Q: The target is a DUF4230 domain-containing protein, possibly just one domain of it: MVGARLTWSWLDPLGERIVDRSGPVLLRSMQDLSRFEAATGDFQVVVDLEKDAAFLPDAIKGSRTLFIGAGRVDAYVDFSGLPKGAVTVSPDRSAVTVRLPHAELEKANLDNKRSYVFAQQRGLFDRISDLLSSSPRDQQELYLLAERKISEAAAASDLRDRADKNTRAMLEGMLKSLGFTTVVIDHAAKP

The starting design is a 64-residue minibinder: MKLPLKMLLEANSGALITVVIDYNEDPDSLSVVAEADSDDEDDQKLARKIKRKLFKEAYDFFNQ

Folding the sequences together gives this model.
């Protein structure tokens, strides 16, 4: 029974049946069928192949070579693991509290079209594959290194905080549109 | 940003309304479904109203 609101329709025997469907609904559960990706960051990192790579390919020996890695990282809030009681509604159904985990980072996605190599004696190239075409394993190692550096840049940024803020704003707007006058979105402590 | 988000709502009538909101980085991908577990016309009207409100809210949020 919604305790704060009674329709008057069953008290009016001569009128049309009127049922108030505009009152607050009870939010009983919320489940994310996949991750909610609340923010995206674009990052550009510099990989100094002499300093950062574990292996210096023969094709670039004897010159300073930089790999400019561009990529994106998504930050997400995982709703699939919400514990029982993460959503609570006040007795009068006017207030809702939702407790969420903090945002996490997905693996970086290197953008090959925006990533390039600069070698001191050769200038700009399109891709590392132009330099390492005969060594697919060396290419893979450098791509993984660049993705790791992009992930580190994302972890040092405010991307997770932005994802938390965006998630709260979205849910607050949605829950208020459903009729809750008080919406509290809390985050659990980080593990 | 990706969804979906699923919510289970209970109307004053006691009817359960299942809401699924889905979005995949593009305003044209926004989808909101709201279905009542009751054939009552007033519950169905409520489900359609919820769908419209949530579509507008999500659309405005993702297009800011």
């Amino acid at each position: 029974m919604v305790g704060a609101r009674l329709t008057w329709s069953w008290l009016d025997p001569l009128g049309e049946r009127i049922v108030d469907r505009s009152g607050p609904v009870l939010l009983r559960s919320m489940q994310d069928l996949s991750r909610f990706e609340a923010a995206t960051g674009d990052f550009q990192v510099v990989v100094d192949l002499e300093k950062d790579a574990a292996f210096l390919p023969d094709a670039i020996k004897g010159s300073r070579t930089l790999f400019i890695g561009a990529g994106r990282v998504d930050a997400y809030v995982d709703f699939s693991g919400l514990p029982k009681g993460a959503v609570t509604v006040s007795p009068d159904r006017s207030a809702v509290t939702v407790r969420l985990p903090h945002a996490e980072l997905e693996k970086a996605n290197l953008d090959n079209k925006r990533s390039y190599v600069f070698a001191q004696q050769r200038g700009l190239f399109d891709r590392i594959s132009d330099l390492l075409s005969s060594s697919p394993r060396d290419q893979q190692e450098l791509y993984l290194l660049a993705e790791r550096k992009i992930s580190e840049a994302a972890a040092a940024s405010d991307l997770r905080d932005r994802a938390d803020k965006n998630t709260r704003a979205m849910l607050e707007g949605m829950l208020k549109s459903l009729g809750f006058t008080t919406v509290v979105i809390d985050h659990a402590a980080k593990p | 940003m990706k969804l979906p988000l699923k919510m289970l709502l209970e109307a004053n009538s006691g009817a359960l309304i299942t809401v699924v909101i889905d979005y995949n980085e593009d305003p044209d991908s926004l989808s909101v479904v709201a279905e009542a577990d009751s054939d009552d016309e007033d519950d169905q009207k409520l489900a359609r109203k919820i769908k419209r409100k949530l579509f507008k809210e999500a659309y405005d949020f993702f297009n800011q």

Where do they meet?

A: Every structure and binding outcome here is computed, and none is measured. The binder's first strand runs along the target from Leu26 to Ala38, making backbone hydrogen bonds. The binder's helix lies against a target helix bearing Met170, Met174 and Leu178.

Q: Does the Lys2Asn + Asn12Met variant weaken or strengthen the binder's association with the target?

A: It is predicted to strengthen it, and becomes the running best. In a binder loop, Asn12 only grazes the target's Pro24 and Arg93, whereas Met12 rests against both and Gly23, plausibly because it is longer and nonpolar. On the first strand, Asn2 loses the backbone hydrogen bond Lys2 makes with target Glu37, and elsewhere binder Leu46 leaves target Arg21. Neither replacement can be credited alone.

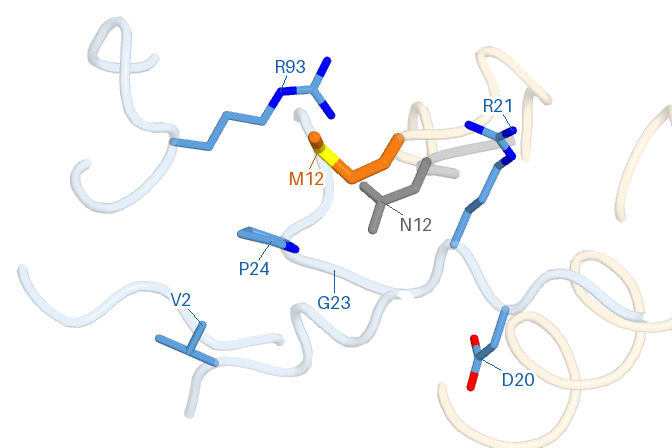
Asn12Met, with the old side chain gray, the new one orange, and target residues including Gly23, Pro24 and Arg93 blue. The close-ups each come from a single predicted structure, whose polar contacts are dashed; some don't hold up in repeat predictions, and the text doesn't count them.

Q: What's the binding verdict on Leu5Gln?

A: Unfavorable: much weaker predicted binding than the running best. Leu5, on the first strand, nestles against the target's Met30 and Phe79. With glutamine, the binder cannot be placed reliably, probably because a polar amide is costly to bury on that greasy patch.

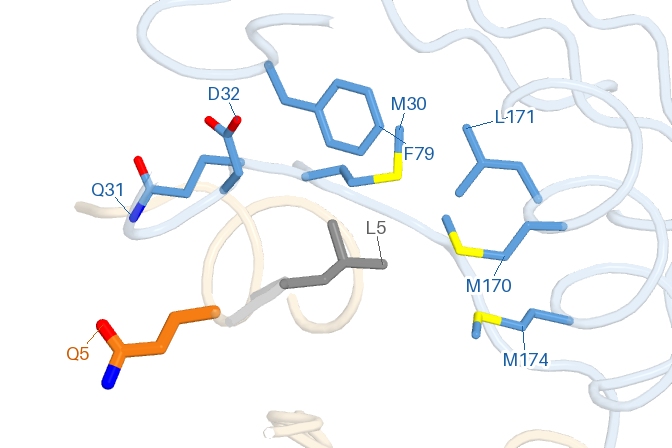
Leu5Gln, overlaid on the running best's pose, near target Met30, Phe79 and Met174.

Q: Suppose someone swaps in Asn2Lys + Pro27Glu. Is that an upgrade for binding?

A: No, a predicted downgrade. Binder position 2 trades faint contact with the target's Phe36 and Glu37 for faint contact with Ser34 and Arg35. Loop position 27 has no lasting target contact either way, while binder Lys53 gains one with target Ser177. Losing proline might loosen the loop, but the contacts don't show which replacement is responsible.

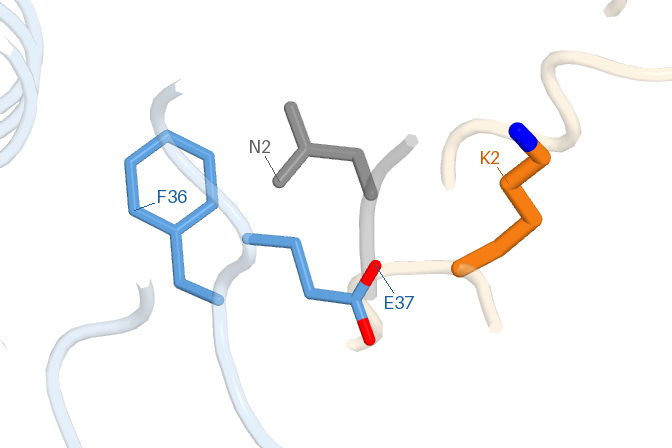
Asn2Lys beside target Phe36 and Glu37.

Q: Is Lys45Arg favorable or unfavorable for binding?

A: Neither; it looks neutral in the prediction, so Lys45 stays. Both side chains are positively charged, and neither engages the target steadily from this spot on the binder's helix.

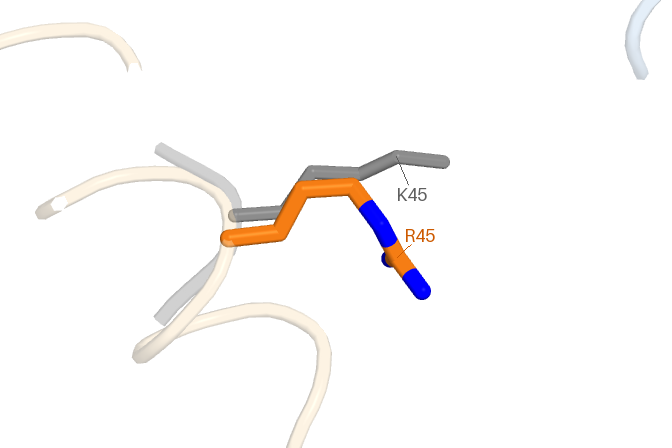
Lys45Arg, with no target residue close enough to draw.

Q: Can you tell me whether Ala36Ser improves or worsens binding?

A: Neither; computed binding is about the same, and the replacement is not kept. This position on the binder's third strand has no consistent target contact, with or without the hydroxyl. Binder Leu3 picks up target Met170, to no evident benefit.

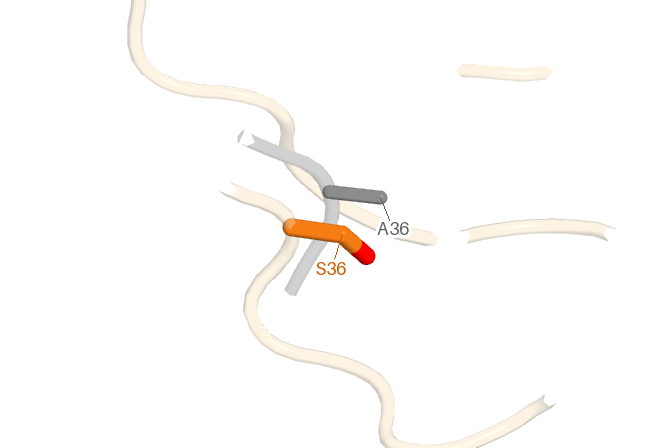
Ala36Ser, with no target residue within drawing range.

Q: Does the Leu8Met variant represent an improvement in binding?

A: No, a predicted regression. Either residue on the first strand makes backbone hydrogen bonds with the target's Arg28 and Ser29 and leans on Arg28, so the contacts leave the loss unexplained. Branched leucine may simply fit there better than flexible methionine.

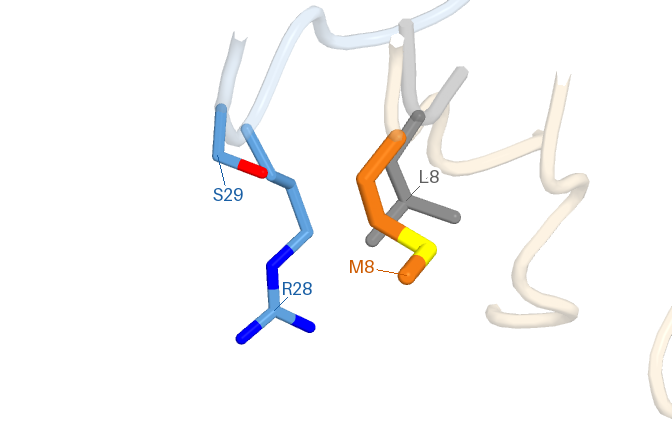
Leu8Met beside target Arg28 and Ser29.

Q: Does Glu57Lys weaken or strengthen the association?

A: It weakens it, by prediction. On the binder's helix, both glutamate and lysine lie against the target's Gly173 and Met174, so no lost contact accounts for it. One possibility is that the reversed charge sits badly near the binder's own Lys53, a helical turn away.

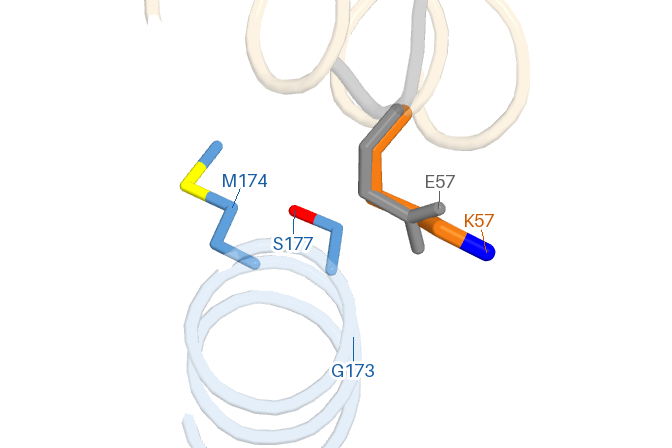
Glu57Lys near target Gly173, Met174 and Ser177.

Q: What's the verdict on Leu3Glu?

A: Unfavorable: binding is expected to be far weaker. Leu3, on the first strand, sits against the target's Phe36, and the glutamate variant finds no dependable position on the target. A carboxylate is likely a poor substitute for a hydrocarbon beside that aromatic ring.

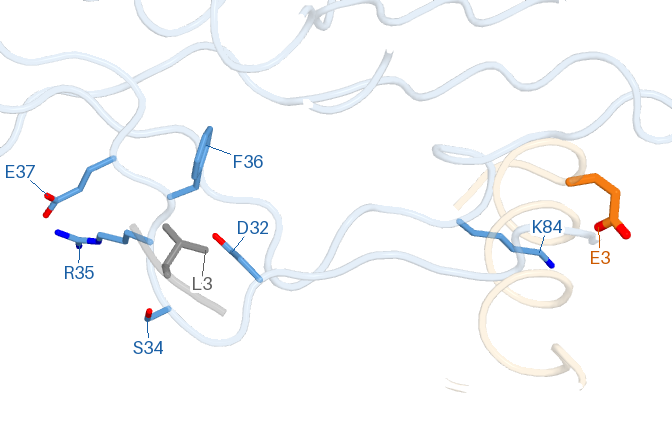
Leu3Glu, superimposed on the running best's pose, near target Arg35, Phe36 and Glu37.

Q: Suppose someone swaps in Ser29Thr + Lys45Arg. Would that be an upgrade?

A: No, more of a wash in the prediction, and neither is carried forward. Both replacements are conservative, one in a binder loop and one in its helix, and neither position holds a target contact before or after.

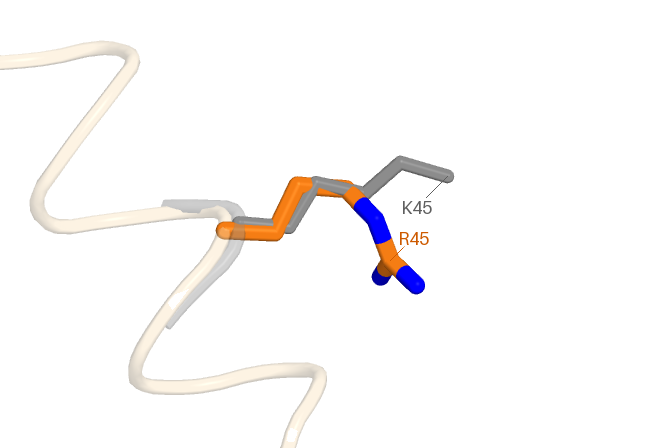
Lys45Arg, with no target residue near enough to appear.

Q: Is Glu10Lys favorable or unfavorable for binding?

A: Unfavorable, by a large computed margin. Glu10, on the first strand, pairs its backbone with the target's Leu26 and forms salt bridges with the target's Arg28 and Arg93. The lysine variant has no trustworthy bound arrangement. Putting a positive charge by those arginines presumably turns attraction into repulsion.

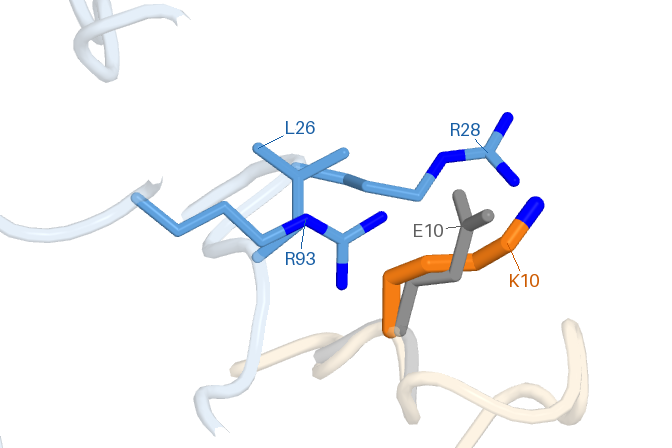
Glu10Lys, laid onto the running best's pose, with target Leu26, Arg28 and Arg93.

Q: Can you tell me whether Met1Phe + Leu8Arg improves or worsens binding?

A: It worsens predicted binding. At the binder's tip, Met1 touches target Ala38, while Phe1 also reaches the target's Phe36, Asn166 and Met170. Arg8 keeps the strand's backbone hydrogen bonds but loses leucine's packing against target Arg28, perhaps because like charges repel. The two effects can't be separated, but added contacts evidently don't guarantee a better design.

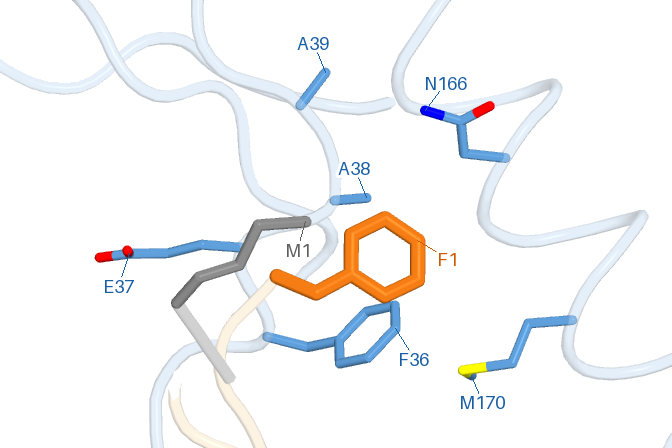
Met1Phe among target Phe36, Ala38, Asn166 and Met170.

Q: Does Met12Ile + Ala58Phe represent an improvement?

A: No, a large predicted regression. In the running best, Met12 lies against the target's Gly23, Pro24 and Arg93, and Ala58 on the binder's helix just brushes target Met174. The variant's placement is too uncertain to read contacts from. Phenylalanine might crowd the interface, or isoleucine might lack methionine's reach; either or both could be the cause.

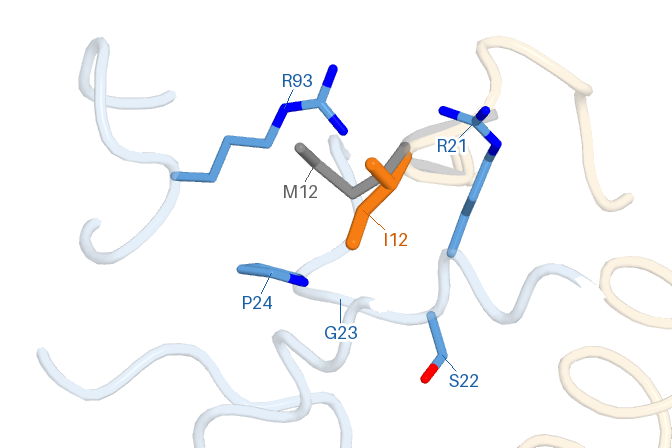
Met12Ile, overlaid on the running best's pose, near target Gly23, Pro24 and Arg93.

Q: Does Lys53Gly weaken or strengthen the association?

A: It greatly weakens the modelled association. Lys53 only skims the target's Ser177, yet with glycine no convincing complex emerges. So light a contact hardly explains that. Glycine makes a backbone more flexible, so it may destabilize the helix that presents binder Ile50 and Leu54 to the target.

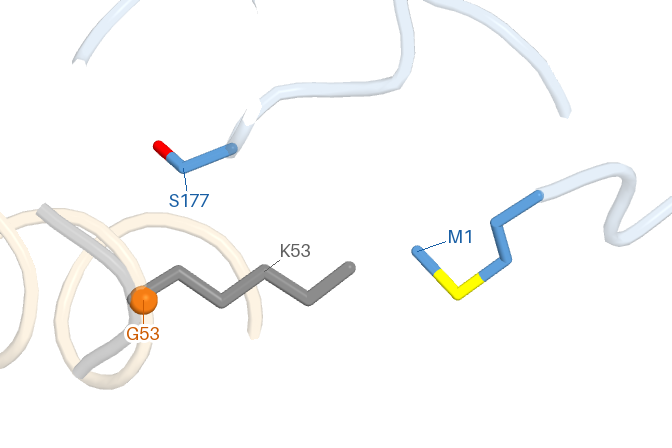
Lys53Gly, set onto the running best's pose, with target Met1 and Ser177.

Q: What's the binding verdict on Leu8Phe + Phe62His?

A: Unfavorable: weaker binding is predicted. Phe8 keeps the backbone hydrogen bonds but shifts its packing from the target's Arg28 to Ser29 and Gln31. On the binder's helix, the more polar His62 gives up Phe62's contact with target Phe36. Binder Leu5 also loses target Met30, although binder Met7 and Lys53 gain target Met174 and Ser177, respectively. The lost packing may outweigh those gains, but neither replacement can be singled out.

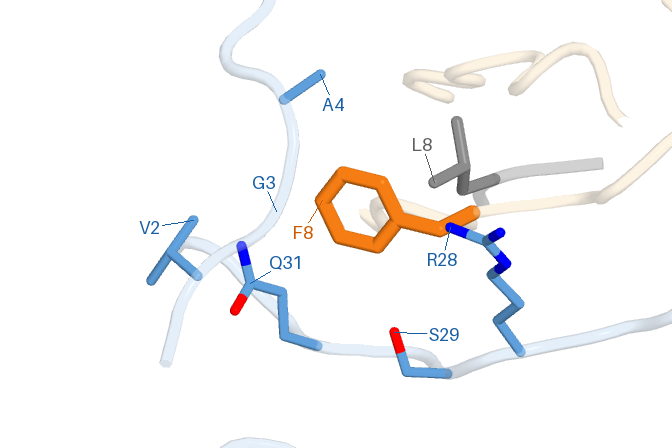
Leu8Phe near target Arg28, Ser29 and Gln31.

Q: Suppose someone swaps in Pro4Asn. Is that an upgrade?

A: Yes, a predicted upgrade, and it becomes the running best. Pro4, on the first strand, touches the target's Leu33 and shares a backbone hydrogen bond with it; Asn4 pairs with the backbone of target Arg35 instead. Binder Asn2 now pairs with target Glu37 and rests against it, and binder Leu3 reaches target Met170. Proline has no backbone NH and restricts a strand's shape, so the gain may owe more to removing it than to asparagine's side chain.

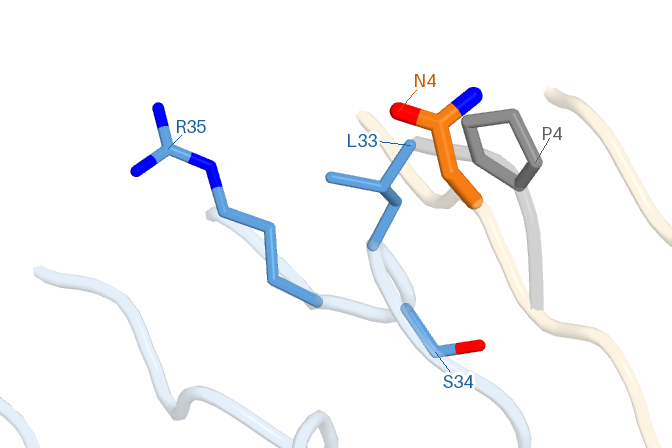
Pro4Asn beside target Leu33, Ser34 and Arg35.

Q: Is Asn2Lys + Lys45Arg favorable or unfavorable for binding?

A: Neither; it is predicted to be about level with the running best, which stays. Lys2 loses asparagine's additional hydrogen bond to target Glu37 but retains the backbone pairing and packing, while binder position 45 still has no stable target contact. That suggests the choice between these side chains matters little here.

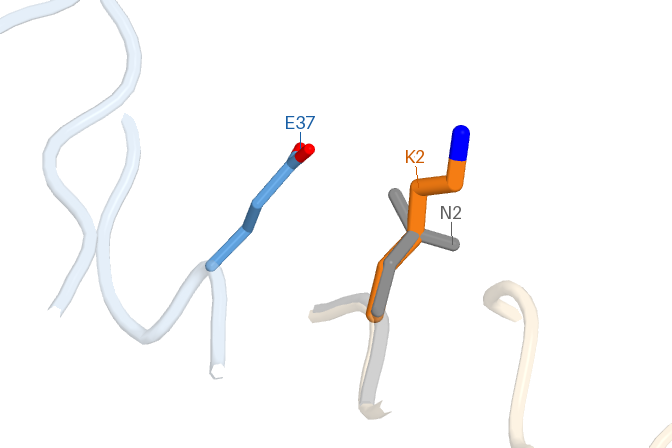
Asn2Lys beside target Glu37.

Q: Which design comes out best overall?

A: The one carrying Lys2Asn + Pro4Asn + Asn12Met, which has a confidently modelled interface and is predicted to bind far better than the start: MNLNLKMLLEAMSGALITVVIDYNEDPDSLSVVAEADSDDEDDQKLARKIKRKLFKEAYDFFNQ

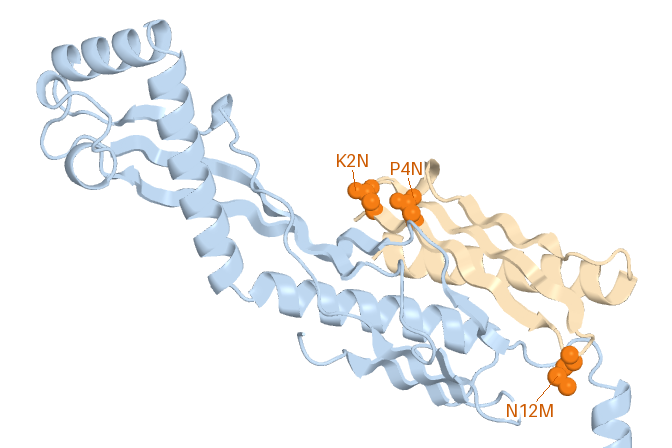
The whole final complex, with the target pale blue, the binder pale orange, and the side chains from Lys2Asn + Pro4Asn + Asn12Met as orange spheres.

Q: So what does this target want from a binder?

A: The predictions favor a strand that pairs with the target's backbone at points from Leu26 to Glu37, with asparagine preferred over proline at binder position 4. Along it, they favor hydrophobic Leu3 against the target's Phe36 and Met170, hydrophobic Leu5 against its Met30 and Phe79, Leu8 against its Arg28, and acidic Glu10 bridging its Arg28 and Arg93. Binder Met12, beside target Arg93, may help, though it arrives together with another replacement.

On the binder's helix, the favored design sets nonpolar Ile50, Leu54 and Phe61 against the target's helix and Phe62 against target Phe36, though no variant isolates their contributions. Glutamate is preferred over lysine at position 57. Conservative replacements at binder positions 29, 36 and 45 make little predicted difference.

The predictions argue most strongly against polar or charged residues at binder positions 3 and 5, a positive charge at 10, glycine at 53, and Met12Ile + Ala58Phe together. Every variant that replaces Leu8 also fares worse, even with its backbone hydrogen bonds intact.